# Redesigning a nanobody against a GntR-type protein

The starting design is a 117-residue nanobody modelled against an HTH GntR-type domain-containing protein from Actinomycetes. It meets the target's strands and nearby loops and helices with all three CDRs and part of its framework.

Target sequence: MRNVVLVEVDRFDPTPIYQQVAAIIREQIKSGGLQPRDRIPSESEMVRDHGVARDTARQAVAMLRDEGWVITLPQRGSFVADKENWPAED

Starting nanobody: EVQLVESGGGLVQPGGSLTLSCAASGFTVSKHVMAWYRQAPGKKRELVAFIFGSGATDYMDSVKGRFTISRDNAKNSVYLQMNSLRAEDTAVYYCAAIFIGEAPPSWGQGTLVTVSS

This is the structural model for those sequences.
Amino acid sequence: MRNVVLVEVDRFDPTPIYQQVAAIIREQIKSGGLQPRDRIPSESEMVRDHGVARDTARQAVAMLRDEGWVITLPQRGSFVADKENWPAED
Amino acid sequence: EVQLVESGGGLVQPGGSLTLSCAASGFTVSKHVMAWYRQAPGKKRELVAFIFGSGATDYMDSVKGRFTISRDNAKNSVYLQMNSLRAEDTAVYYCAAIFIGEAPPSWGQGTLVTVSS
């Protein structure tokens, strides 16, 4: 089994929920809780296990993909990108 | 401009073998995730195999042990070795490149594999 990511959103935080979900996963990648080529939680897992709407989960994954943290293989899922492709940060 | 050109398809008897090739231009195959998909008539396009820039590979369950994805960086090409072919492997096979920051893969035009007596 891939690493389990605990997603806890704050519904009183004005930050959109999908951005909060993306931030949680991004931090797991940066901290090593999710390693390169690990599968991130699916949209269905996020809905079932963490109570986020499916469109919210989809938007969060899209954000991570657009930033370069994950890649998506149609019909298979989304995976942490190779470390050489991660966005630069100081 | 990104181009993916598949070749190597054809008619083969059950139990036979084929090697598919995907020649890439406009990008470096070893820096991206490359994949083979296939689509039988009336069915959804499905993932067959993929290879990460690191060289790590994975396969759909029904082809494990029969198909091997590989890469030749000097030729900027990706291959699918298909052994022990079955009628259910009949499909158009597509090479795909998954680029960082892009949602849909870039697709080739496909090469037809027909497994029949």

Every structure and effect on binding described here comes from computation, with nothing measured experimentally. Numbering runs sequentially along each chain rather than by an antibody scheme, and residues are the nanobody's unless marked as the target's.

V33 and I98 rest on target I71, F50 on target L73, R76 and F79, and F52 on target R37 and F79. Y37 and P105 meet target P74, while D58 forms a salt bridge with target R76. In CDR3, I100 lies against target N85, and G101 shares a backbone hydrogen bond with target R65. Each new design modifies the working design, the best so far.

## 1. A56S+G101Q

Predicted affinity falls. A56 had grazed target R37 and G101 had bonded to target R65, but the variant cannot be placed reliably, so its new contacts are unknown.

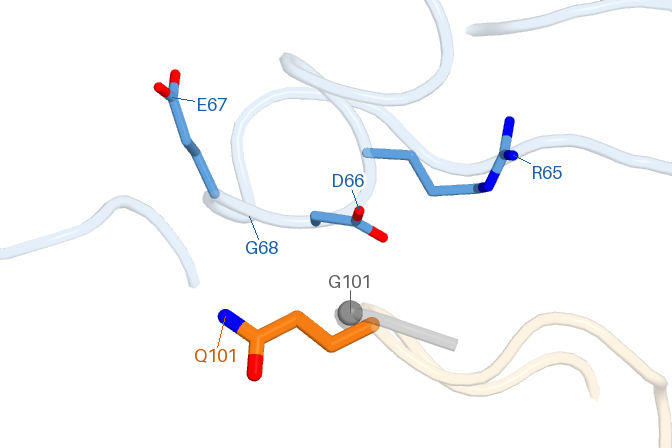
G101Q beside target R65, D66, E67 and G68, with the old side chain gray, the new one orange and target residues blue. Each close-up shows one of several predicted models, with close polar atoms joined by dashes; the text follows the consensus of the predictions, so the two can differ.

## 2. E102M+A103D

This design underperforms in silico. Both original CDR3 residues only brush target R65. The changes move a negative charge one place along the loop, but without a trustworthy pose the loss goes unexplained.

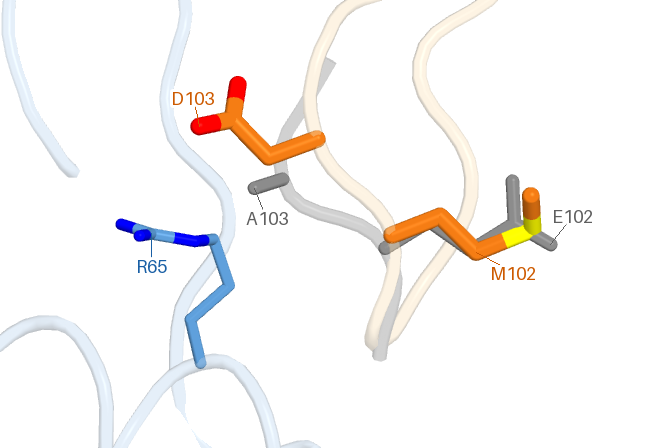
E102M and A103D near target R65.

## 3. E102H+A103P

The pair is computed to be unfavorable. Proline might restrict the loop where it passes target R65, though the modelled complex is too uncertain to show this.

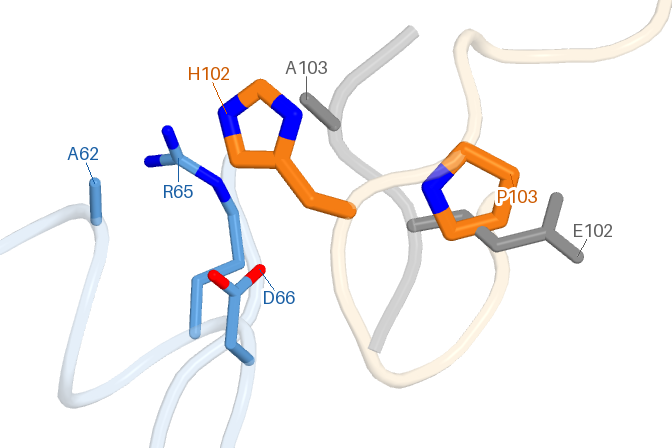
E102H and A103P with target A62, R65 and D66.

## 4. F52Y+G101N

Predicted affinity drops. The ring that sat on target R37 and F79 gains a hydroxyl, and the glycine bonded to target R65 gains a side chain. No dependable pose emerges, and either change could be responsible.

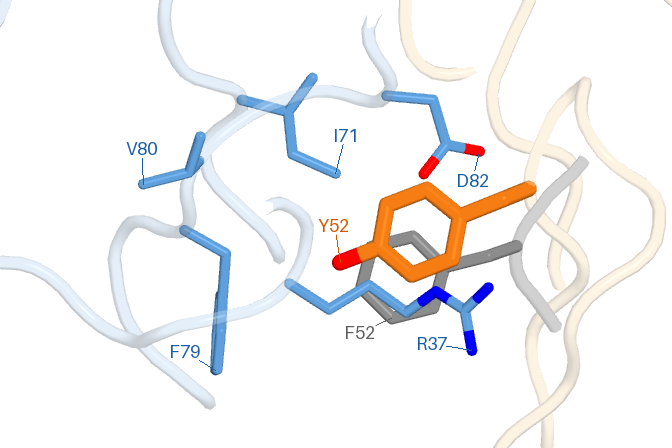
F52Y among target R37, I71, F79, V80 and D82.

## 5. I98F+P105G

The computed effect is neutral. F98 keeps isoleucine's contacts with target I71 and L73 and reaches target P74, which position 105 releases. The gain and loss may cancel.

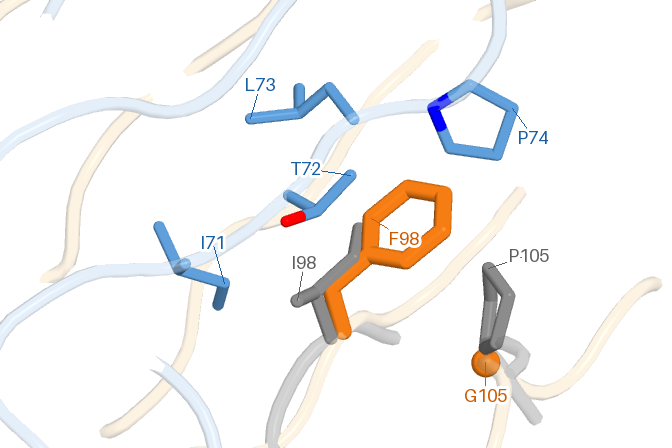
I98F and P105G along target I71, T72, L73 and P74.

## 6. A56S+E102Q

Predicted affinity holds steady, so the start remains the working design. S56 engages target R37 more fully than alanine, to no evident benefit, while Q102 skims target R65 as glutamate did.

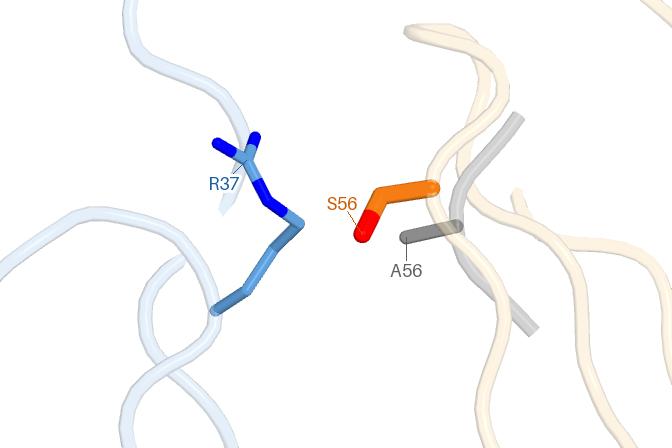
A56S next to target R37.

## 7. F52W+I100T

Predicted affinity rises sharply, and this becomes the working design. In CDR2, W52 retains target R37 and F79 and adds target I71, suggesting that the broader indole covers this largely hydrophobic patch better. Position 100 shifts from target N85 to target G68, and E102 now sits against the similarly charged target D66. The two changes' contributions cannot be separated here.

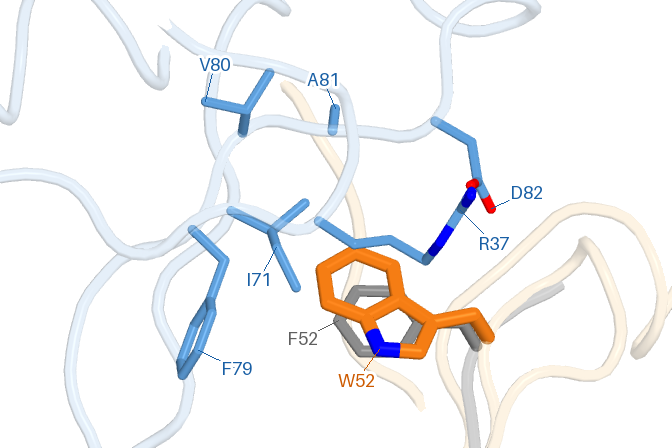
F52W with target R37, I71, F79, V80, A81 and D82.

## 8. H32N+E102K

This design outperforms the working design in silico and replaces it. Position 32 in CDR1 has no lasting target contact before or after. K102 rests on target D66 as glutamate did, so relief of charge repulsion is a plausible reason, although no salt bridge appears. T100 also picks up target I71.

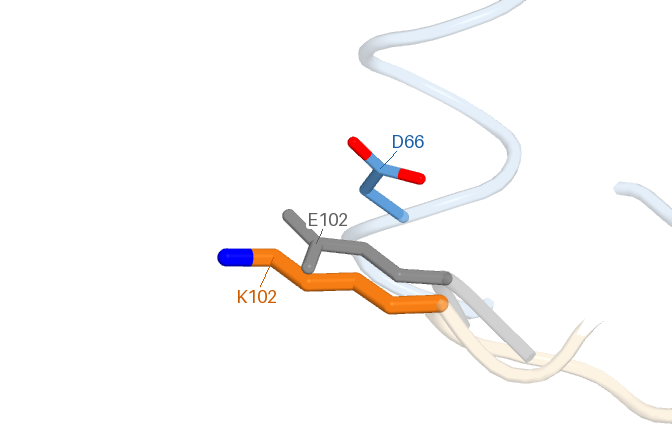
E102K beside target D66.

## 9. D58L+P105G

The changes are computed to be strongly unfavorable. Leucine cannot reproduce the salt bridge from D58 to target R76, and glycine may loosen CDR3 where P105 brushed target P74. With no reliable placement of the variant, both explanations are tentative.

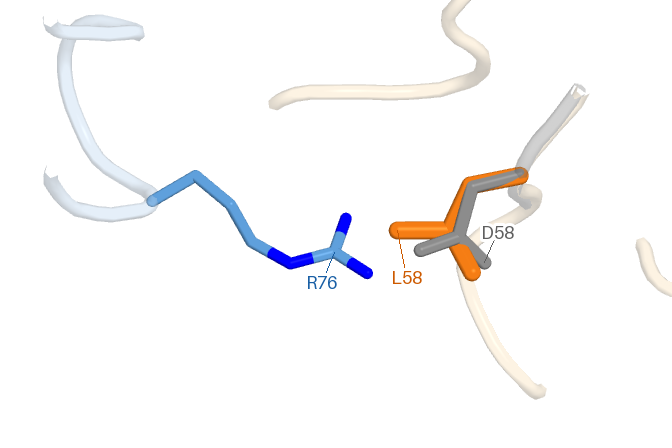
D58L near target R76, with the variant laid onto the working design's pose.

## 10. W52F+P104S

Predicted affinity falls. In the working design, W52 spans target R37, I71, F79, V80, A81 and D82, of which phenylalanine keeps only R37, F79 and D82. K102 also leaves target D66, and new hydrogen bonds to target R37 and R65 apparently fail to compensate. Neither residue at 104 steadily touches the target, making the smaller ring the likelier cause.

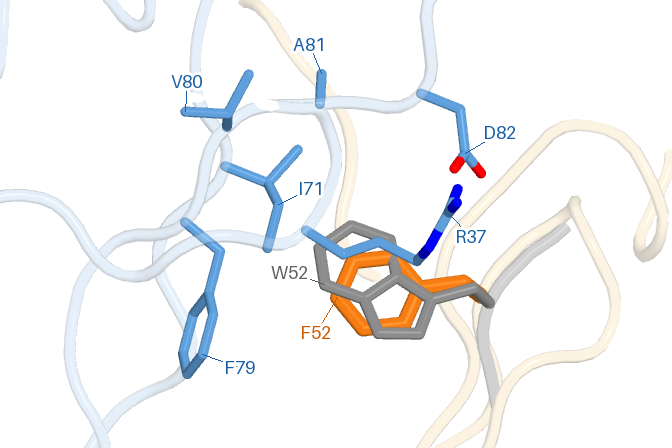
W52F against target R37, I71, F79, V80, A81 and D82.

## 11. W52F+T100P

This combination underperforms by a wide margin in silico. F52 holds only target R37 and F79, and K102 again loses target D66. P100 keeps threonine's contacts with target I71 and N85, so the steeper fall than in design 10 may partly reflect proline's constraint on the backbone.

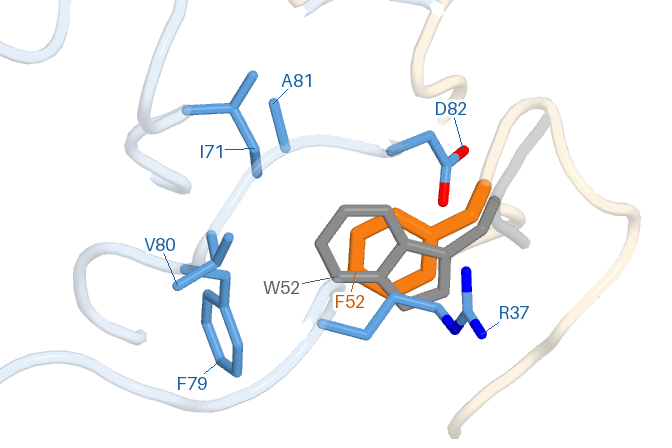
W52F surrounded by target R37, I71, F79, V80, A81 and D82.

## 12. T100P+K102E

The pair is computed to be unfavorable. P100 stays on target N85 but loses target I71. The restored glutamate leaves target D66 and merely grazes target R65, consistent with repulsion between acids, though proline may contribute too.

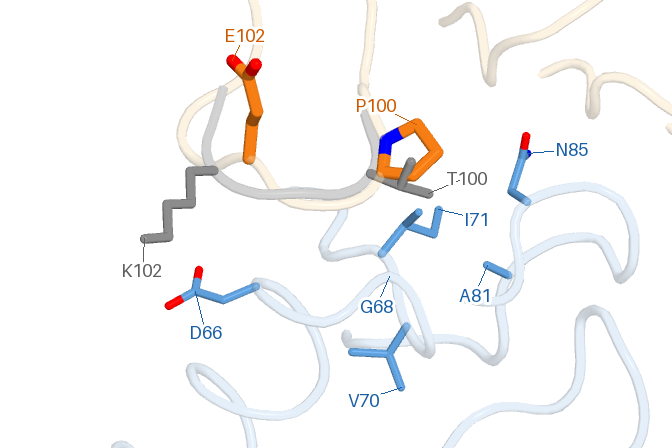
T100P and K102E with target D66, G68, V70, I71, A81 and N85.

## 13. F50Y+G101N

Predicted affinity declines. Y50 lies on target L73 as phenylalanine did, but N101 loses the backbone hydrogen bond to target R65, and W52 slips off target V80. Glycine may allow a loop shape that asparagine adopts less easily, though the added hydroxyl could also matter.

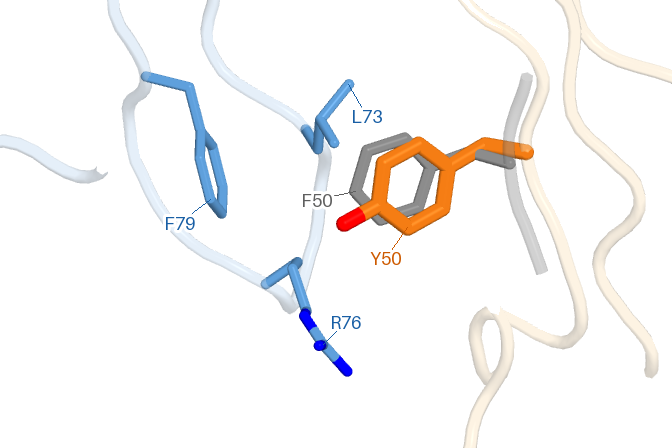
F50Y beside target L73, R76 and F79.

## 14. A56D+G101K

The design underperforms in silico. D56 turns a glancing contact with target R37 into a salt bridge, and K101 keeps the backbone bond to target R65 while reaching target E67 and G68. However, W52 loses target V80, and G53 loses its backbone hydrogen bond to target D82. Those losses may outweigh the local gains.

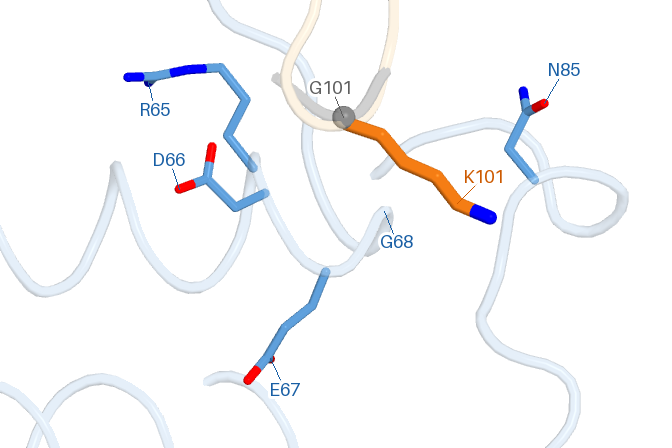
G101K among target R65, D66, E67, G68 and N85.

## 15. F50I+P105L

Predicted affinity is essentially unchanged. I50 preserves the contact with target L73, and L105 sits more fully on target P74 than proline did. The salt bridge from D58 to target R76 disappears, perhaps offset by new contacts from S54 and A56 to target R37.

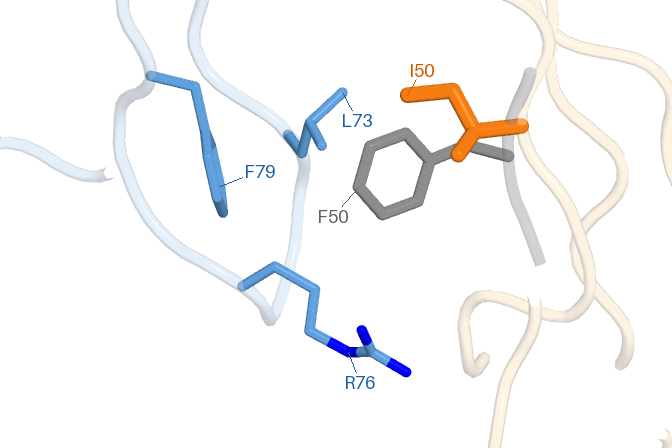
F50I near target L73, R76 and F79.

## 16. A56S+I98F

The result is a tie in silico, leaving design 8 as the working design. S56, like alanine, only skims target R37. F98 stays on target L73 and trades target I71 for P74. Elsewhere, the K31 backbone bonds to target N85 while T100 loses target I71, suggesting that contacts are mostly redistributed.

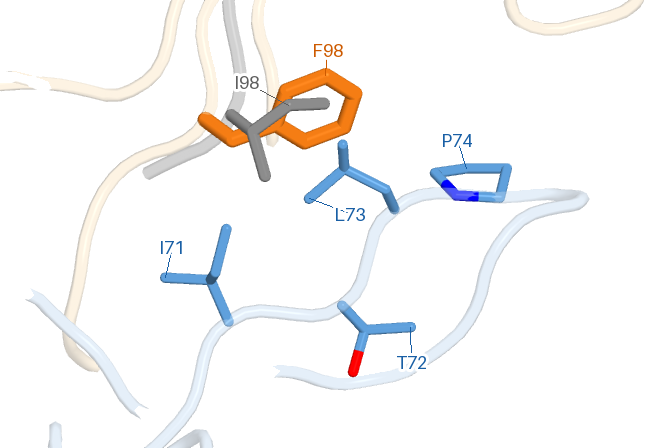
I98F along target I71, T72, L73 and P74.

## 17. S54D+T100N

These changes are computed to be favorable and are kept. S54 in CDR2 scarcely reached target R37 and D82, whereas D54 forms a salt bridge with that arginine. N100 gives up target I71 but hydrogen-bonds to target N85, a natural partner for an amide. Either polar pairing could explain the gain, which comes despite lost contacts with target L73, V80 and D82. The latter two were also lost in design 14, so they may not explain its decline.

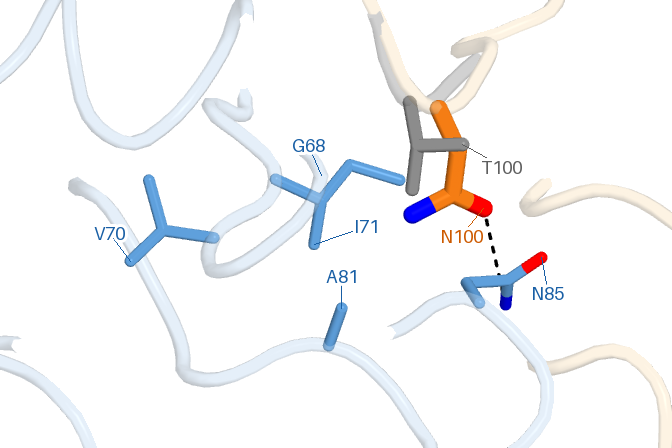
T100N with target G68, V70, I71, A81 and N85.

## What this target wants from a binder

Design 17 is the best overall, carrying H32N+F52W+S54D+I100N+E102K. Its interface is modelled with confidence, and its predicted affinity is far above the start's.

Final nanobody: EVQLVESGGGLVQPGGSLTLSCAASGFTVSKNVMAWYRQAPGKKRELVAFIWGDGATDYMDSVKGRFTISRDNAKNSVYLQMNSLRAEDTAVYYCAAIFNGKAPPSWGQGTLVTVSS

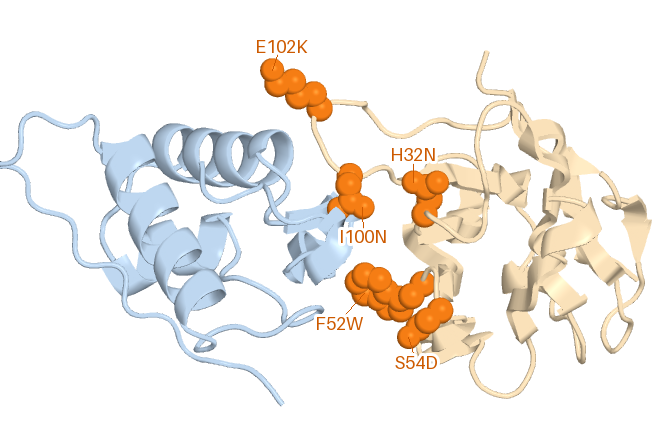
The final complex, with the target pale blue, the nanobody pale orange and side chains that differ from the start as orange spheres.

The predictions favor a hydrophobic center, with tryptophan at 52 across target R37, I71 and F79, and nonpolar residues at 33, 50 and 98 over target I71 and L73. Y37, P105 and W107 gather around target P74. Isoleucine at 50, phenylalanine at 98 and leucine at 105 appear tolerated, without evident gain.

Around that center, they favor complementary polar groups: aspartates at 54 and 58 for target R37 and R76, asparagine at 100 for target N85, and lysine at 102 beside target D66.

Because all changes came in pairs, the cautions are inferences. The predictions argue against shrinking W52, placing proline at 100 or returning an acid to 102. They also favor keeping glycine at 101, since every design that replaces it underperforms in silico.